Biochemist: The target is a cyclase from an unclassified Streptomyces: MDASTDDAATYHITIDAPPAHVLAVLRDLAAYPDWQDDISAVRLLRRDGRGLPVRAQLTVTSMGMKSTLTLALEHDERTMRWTLLEGDLLSRNDAEYTVGARDGGGTELTLRQELSLRWQMPQSVTKHLIGRKVATTMDAVKRRAEETAPARRDEQRR

The starting minibinder is: NKYVEIFSKLIDNIIESIANGDFNKEETIKSIPKAMKMVPKFIEYLKKNDDDDELEELKELMKILFIIAIFLID

Backbone model:
């Protein structure tokens, strides 16, 4: 894993599903409560002219505790980005997901992320917490995308 | 205040264990719910005594504990 700058990290995983499907999984924020254990609700506040979410409110819940954050989202052909508009746990939540095709099939999913907590902690502790969260989230995306991938067309010819 | 001290100590111990490489997830999974069970009683006590500064401090400590739960446990 290549770290780029002080506040940013880049992560790569491979997913056995088409890039368009992986991107669709990422863009379907309303479904996040179905497959991300810590997300209990998503409210889509605004969509662009293509129907893609550009502002959303997410509620996270763990161990009887609950918090809400608001994200602004932008979409390009192979990317989805977000930034934090409101939230009481993080001071920064910037993410950029990029999908790319692999030569043998499937997707290379790249995440560039910058997270900042509102409370000062030793840097090693912050890095550990963030690293654990990113790994869990990317594993969940992989699992959801692979479980929901469409069947191949040529398998249906007969 | 002794109620706030319980949460501060729990959080400090968790942070210190991560920093030292001694983090024990199973012990932490047990400790957080125990502390959370006490929260309604602490809030009721602090409100009853008009202890607004301590109530706000408790709320901030709960947010730190929540980050630990979301990022490290879940």
């Amino acid at each position: 894993m290549d770290a780029s700058t002080d506040d940013a990290a880049t992560y790569h995983i491979t997913i056995d599903a088409p890039p368009a499907h992986v991107l669709a999984v990422l863009r379907d924020l309303a479904a996040y409560p179905d497959w991300q254990d810590d997300i209990s609700a998503v409210r889509l506040l605004r969509r662009d002219g293509r129907g893609l979410p550009v502002r959303a409110q997410l509620t996270v819940t763990s161990m009887g505790m609950k918090s809400t954050l608001t994200l602004a989202l932008e979409h390009d052909e192979r990317t989805m980005r977000w930034t934090l508009l409101e939230g009481d746990l993080l001071s920064r939540n910037d993410a950029e997901y990029t999908v790319g095709a692999r030569d043998g099939g499937g997707t290379e999913l790249t995440l560039r992320q910058e997270l900042s907590l509102r409370w000062q902690m030793p840097q090693s502790v912050t890095k550990h917490l963030i690293g654990r969260k990113v790994a869990t989230t990317m594993d969940a995306v992989k699992r959801r995308a692979e479980e929901t991938a469409p069947a191949r067309r040529d398998e249906q010819r007969r | 205040n002794k109620y706030v001290e319980i949460f501060s100590k729990l959080i400090d111990n968790i942070i210190e264990s991560i920093a030292n490489g001694d983090f024990n997830k199973e012990e932490t999974i047990k400790s957080i719910p125990k502390a959370m069970k006490m929260v309604p009683k602490f809030i009721e006590y602090l409100k009853k005594n008009d202890d607004d500064d301590e109530l706000e401090e408790l709320k901030e400590l709960m947010k730190i504990l929540f980050i630990i739960a979301i990022f490290l446990i879940d």

Structural biologist: The structures are computed, and every change in binding reflects how a prediction model rates the interface, not a measurement.

Biochemist: The first mutant combines F66D and F71Y in the binder's third helix. Phe66 lies against the target's Val60 to Ser62, Met65 to Ser67 and Leu89, and Phe71 against Leu115, Leu117, Leu129, Ile130 and Lys133. What happens?

Structural biologist: The pair is predicted to be severely damaging, and no reliable pose emerges. Putting a charge and a hydroxyl against largely nonpolar surfaces may be costly, but their effects can't be separated. The starting design remains the parent.

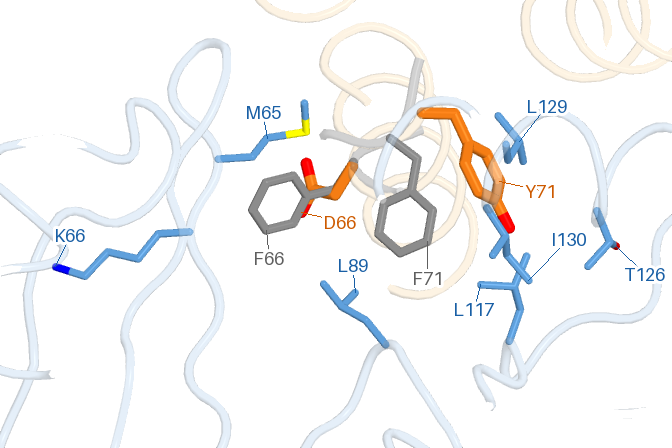
F66D and F71Y laid onto the parent's pose near target Met65, Leu89 and Leu129, with old side chains gray, new ones orange and target residues blue. Here and below, any dashes link polar atoms that lie close in one sampled model; the discussion ignores those that don't recur across predictions.

Biochemist: What about E60R with I64F? In the same helix, Glu60 hydrogen-bonds to the target's Trp119, and Ile64 rests against it.

Structural biologist: That is predicted to be damaging. Arg60 only grazes Trp119, while Phe64 touches both it and the target's Met121. The added contact brings no overall gain, perhaps because the ring fits awkwardly.

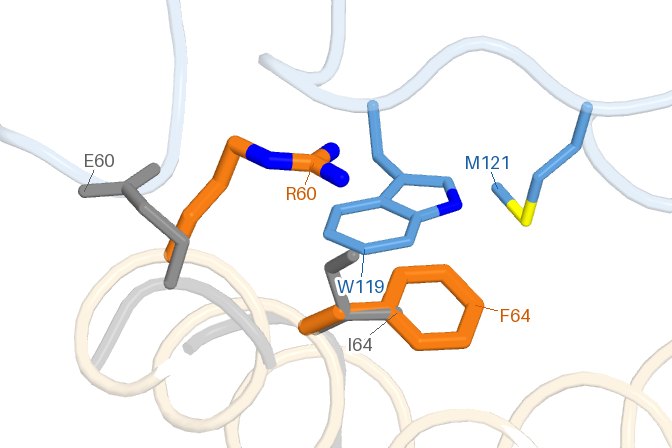
E60R and I64F beside target Trp119 and Met121.

Biochemist: And E60R alone, replacing that hydrogen-bonding glutamate?

Structural biologist: It is predicted to be tolerated, with little change, so the parent stays. Arg60 lies against Trp119, suggesting that the hydrogen bond is dispensable and that the previous loss involved Phe64.

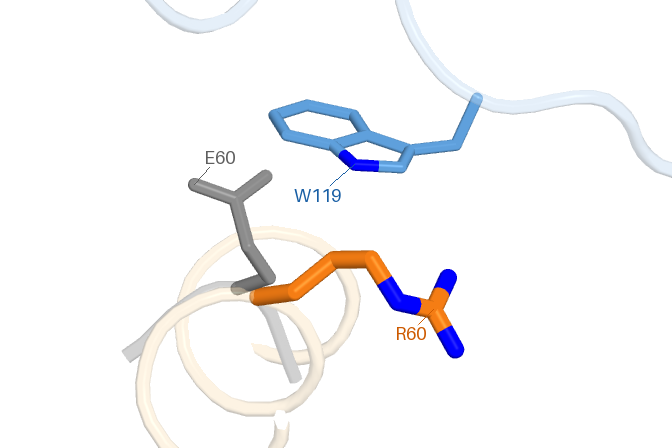
E60R beside target Trp119.

Biochemist: What does F66L do? The binder's phenylalanine spans the target's Val60 to Ser62, Met65 to Ser67 and Leu89.

Structural biologist: This mutation is predicted to be advantageous, and the mutant becomes the parent. Leu66 gives up Val60 and Thr61 but keeps the rest. Nearby, binder Leu65 gains target Met65, and binder Ile70 trades Ser62 for Lys133, while binder Ile67 and Phe71 lose Trp119 and Leu115, respectively. A smaller side chain that is still hydrophobic may let the helix settle better.

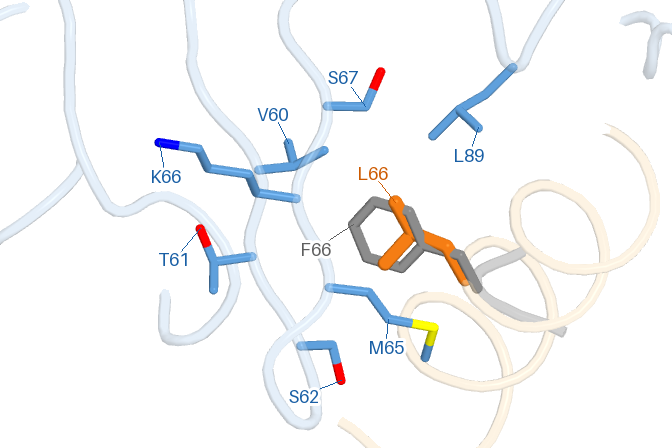
F66L among target Val60, Ser62, Met65 and Leu89.

Biochemist: Next come I15V and I29T. Ile15, in the binder's first helix, touches target Met121, Pro122 and Val125. Ile29, in the second, touches Met63.

Structural biologist: Predicted binding hardly moves: they are tolerated, but not carried forward. Val15 loses Met121 while holding Pro122 and Val125, and Thr29 still meets Met63. Smaller branched side chains apparently preserve enough packing.

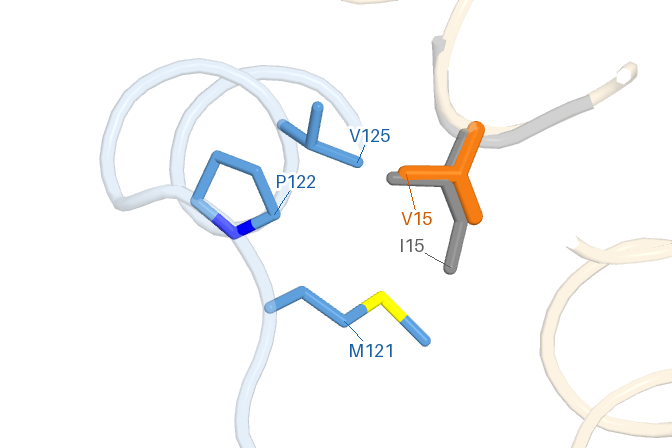
I15V beside target Met121, Pro122 and Val125.

Biochemist: How about I32H with D74E? Ile32, in the second helix, contacts target Met63. Asp74, the binder's last residue, now just brushes Asp38, Ser62, Arg132 and Thr136.

Structural biologist: The prediction is that they are damaging. His32 finds no stable partner, and Glu74 skims Asp37 and Ser62. Target Met65 loses binder Met36 and gains Ile43 and Met62. Losing a hydrophobic partner for Met63 might drive that rearrangement, though neither mutation is isolated.

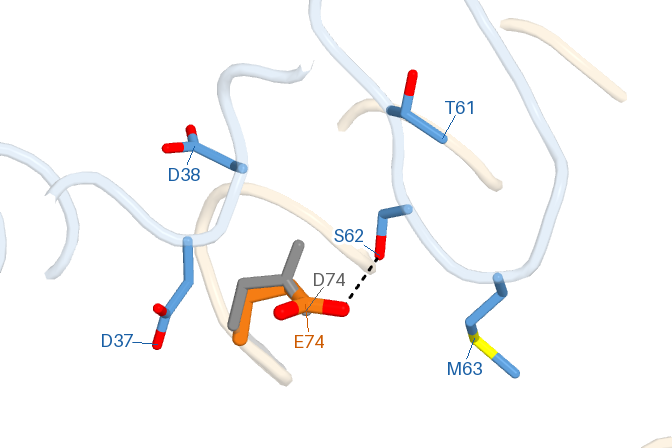
D74E near target Asp37, Asp38 and Ser62.

Biochemist: What if I64T replaces the isoleucine resting on the target's Trp119?

Structural biologist: That is predicted to be highly damaging. Thr64 still touches Trp119, so the contacts alone don't explain it. Threonine is smaller, more polar and less favorable in a helix. Together with the Phe64 mutant, this suggests a preference for a medium-sized aliphatic side chain.

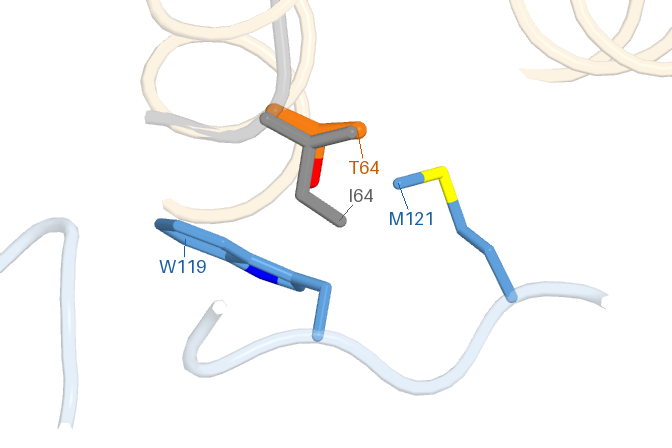
I64T beside target Trp119 and Met121.

Biochemist: And K63R? The binder's Lys63, in the third helix, forms a salt bridge with target Asp88 and lies along Leu89 and Trp119.

Structural biologist: Arginine is predicted to be tolerated, with no real gain, so lysine stays. The salt bridge and packing both persist, presumably because either residue offers a long nonpolar stem with a positive tip.

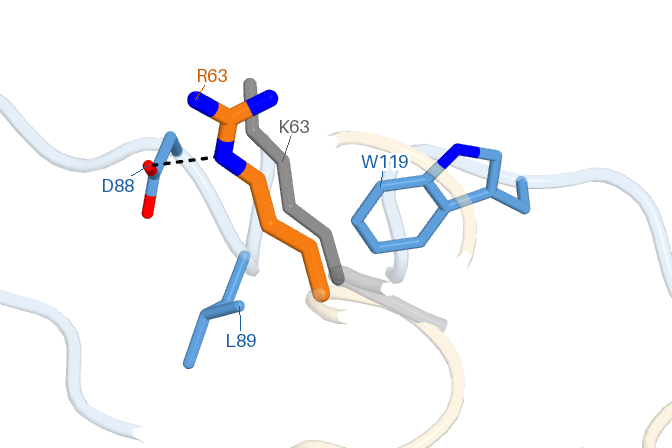
K63R beside target Asp88, Leu89 and Trp119.

Biochemist: Now E60M with F71Y. Glu60 hydrogen-bonds to target Trp119, and the parent's Phe71 sits among Leu117, Leu129, Ile130 and Lys133.

Structural biologist: A large loss is predicted, making this pair very damaging. Met60 and binder Ile67 both pack against Trp119, while Tyr71 loses Leu117. Since position 60 accepted arginine, I suspect the tyrosine, whose hydroxyl may suit this greasy site poorly. It isn't tested alone, though.

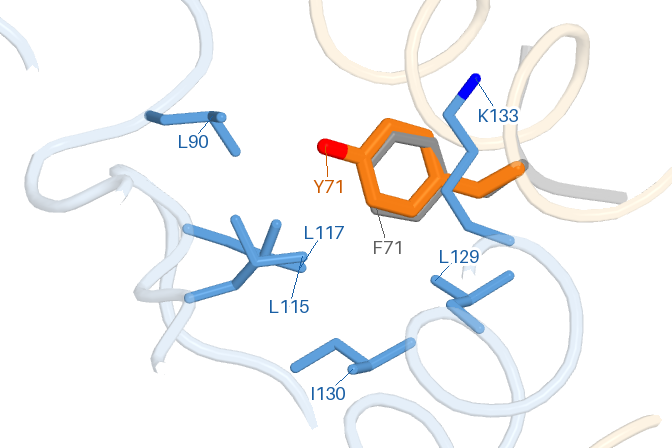
F71Y among target Leu117, Leu129, Ile130 and Lys133.

Biochemist: What of E60L with I70F? Glu60 has that bond to Trp119, and Ile70, late in the third helix, contacts target Asp38, Val60 and Lys133.

Structural biologist: Together they are predicted to be severely damaging, and the binder can't be placed with confidence. A rigid ring may be too bulky for the isoleucine's space, although Leu60 could contribute.

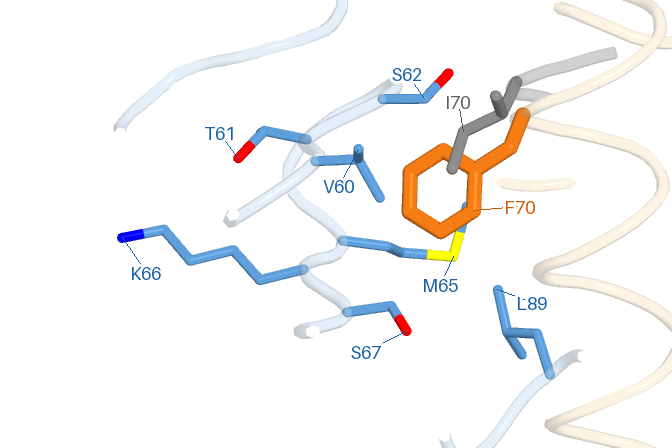
I70F near target Val60, Ser62, Met65 and Leu89.

Biochemist: How does I67K fare? Ile67, in the third helix, nestles against the target's Leu89 and Leu117.

Structural biologist: The model predicts a strongly damaging effect and gives no dependable pose. Lysine would probably bury a charge between those leucines, giving up its surrounding water with little in return.

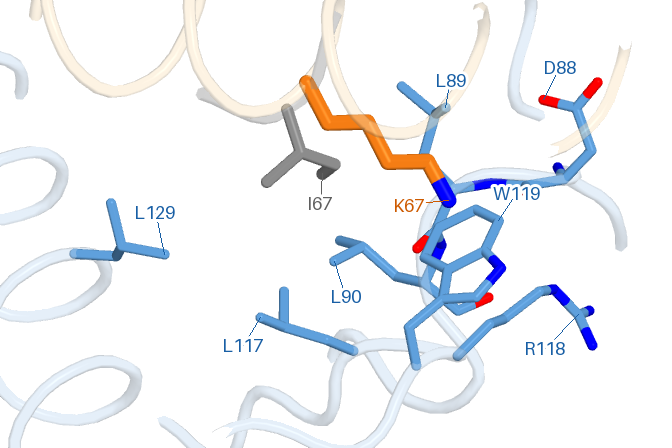
I67K laid onto the parent's pose near target Leu89, Leu117 and Trp119.

Biochemist: And D74G, removing the terminal side chain that lightly touches target Asp38, Ser62, Arg132 and Thr136?

Structural biologist: It is predicted to be damaging. Gly74 makes no lasting contact, although binder Phe71 regains Leu115. Those light touches may matter, or glycine may loosen the end of the helix.

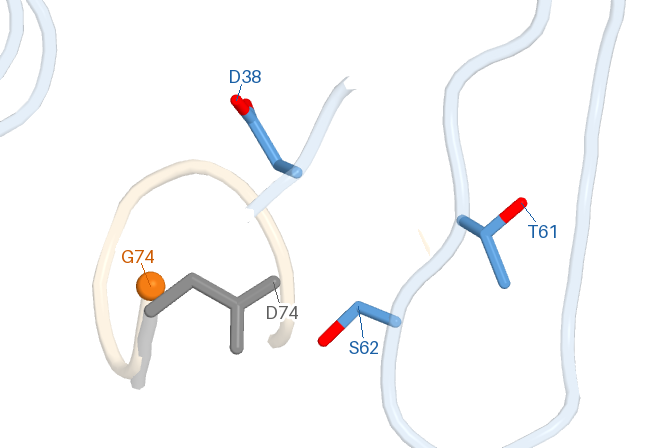
D74G near target Asp38, Thr61 and Ser62.

Biochemist: What about I70P, at the isoleucine that meets target Asp38, Val60 and Lys133?

Structural biologist: Proline is predicted to be very damaging, with no convincing pose. It lacks the backbone hydrogen that a helix needs, so it probably distorts this stretch as well as removing the isoleucine's packing.

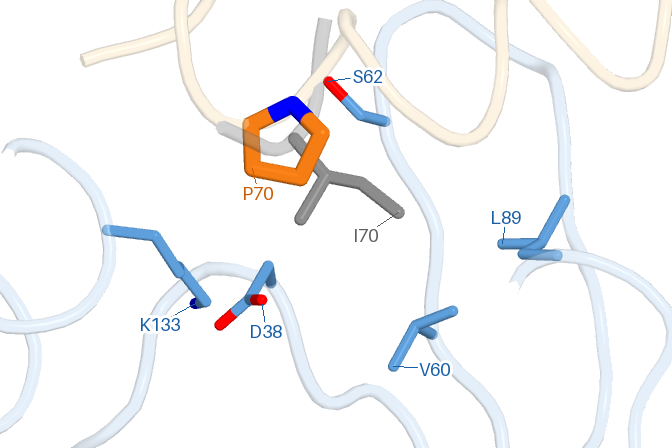
I70P laid onto the parent's pose near target Asp38, Val60 and Lys133.

Biochemist: Then I15K with F71V? Ile15 covers target Met121, Pro122 and Val125, and Phe71 contacts Leu117, Leu129, Ile130 and Lys133.

Structural biologist: The predicted effect is heavily damaging, and the pose is uncertain. Lysine brings charge to one nonpolar patch, while valine may underfill the other. Either could be responsible.

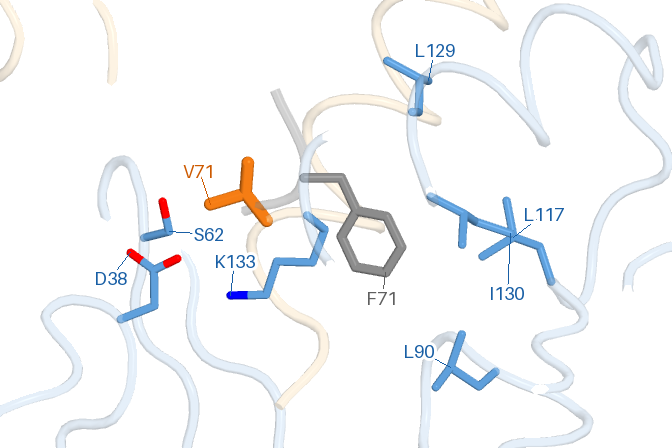
F71V near target Leu117, Leu129, Ile130 and Lys133.

Biochemist: What happens with A19V and L66K? Ala19, in the first helix, grazes target Ser124 and Val125. Leu66 contacts the target's Ser62, Met65 to Ser67 and Leu89.

Structural biologist: This mutant is predicted to be severely damaging. Val19 remains a marginal contact, and binder Ile15 loses Val125. The new lysine hydrogen-bonds to the backbone of the target's Lys66 and forms a salt bridge with Asp88, but binder Lys63 loses its own bridge there. The bridge thus merely changes hands, probably at the expense of hydrophobic packing, though A19V may share the blame.

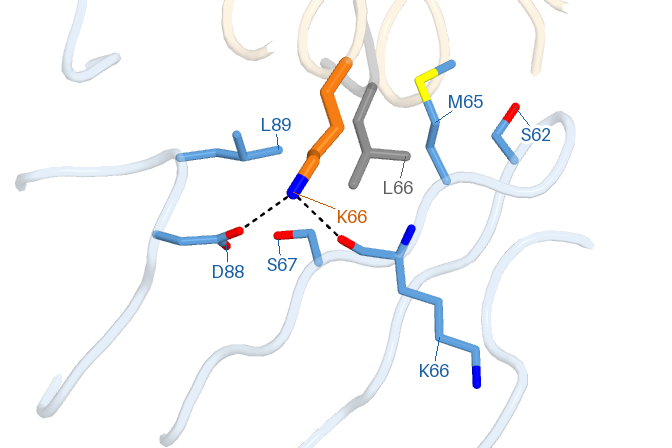
L66K among target Met65, Lys66, Asp88 and Leu89.

Biochemist: And P33A with D74E? Pro33, in the second helix, rests on target Met63, while Asp74 brushes Asp38, Ser62, Arg132 and Thr136.

Structural biologist: They are predicted to be advantageous, and both are kept. Ala33 only skims Met63, and Glu74 sits near the like-charged Asp37. Binder Phe71 regains Leu115, while Glu60 loses its hydrogen bond to Trp119. These contacts don't readily explain the gain. Removing proline may steady the helix, but neither mutation is tested alone.

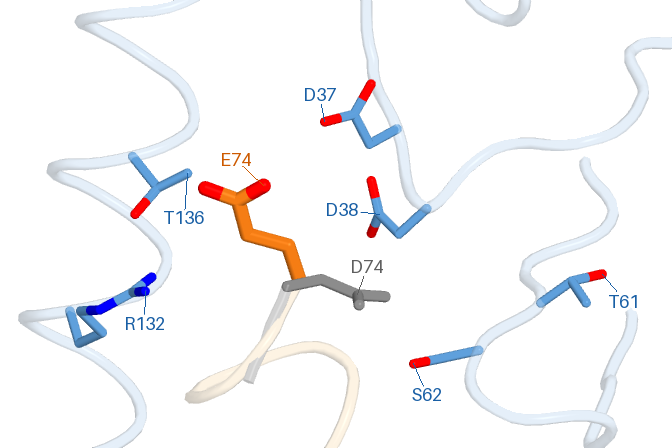
D74E near target Asp37, Asp38, Ser62 and Arg132.

Biochemist: Which design is best overall?

Structural biologist: The one carrying F66L, P33A and D74E, which has a confidently modelled interface and is predicted to bind far better than the start: NKYVEIFSKLIDNIIESIANGDFNKEETIKSIAKAMKMVPKFIEYLKKNDDDDELEELKELMKILLIIAIFLIE

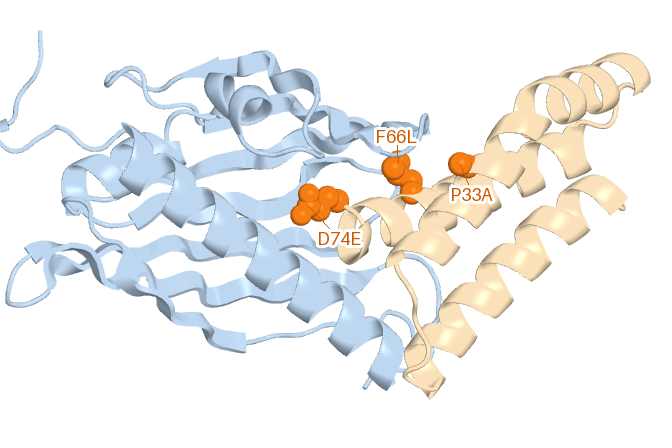
The final complex, with the target pale blue, the binder pale orange and side chains that differ from the start as orange spheres.

Biochemist: So what does this target want from a binder?

Structural biologist: The predictions favor a hydrophobic face on the third helix. That means medium-sized aliphatic residues: Ile64 against target Trp119, Leu66 against Met65 and Leu89, Ile67 against Leu89 and Leu117, and Ile70 against Val60 and Lys133. Phe71 sits by target Leu115, Leu129 and Ile130, and every mutant replacing it fares much worse, though always alongside another mutation. At binder position 63, lysine or arginine can pair with target Asp88.

On the flanks, the models keep nonpolar side chains at binder positions 15 and 18 against target Val125, and at 32 and 36 against Met63 and Met65. There is some latitude at 15, 29 and 60. The predictions argue against charged or polar substitutions in the hydrophobic face, proline at 70, glycine at 74 and, less certainly, aromatic rings at 64 or 70.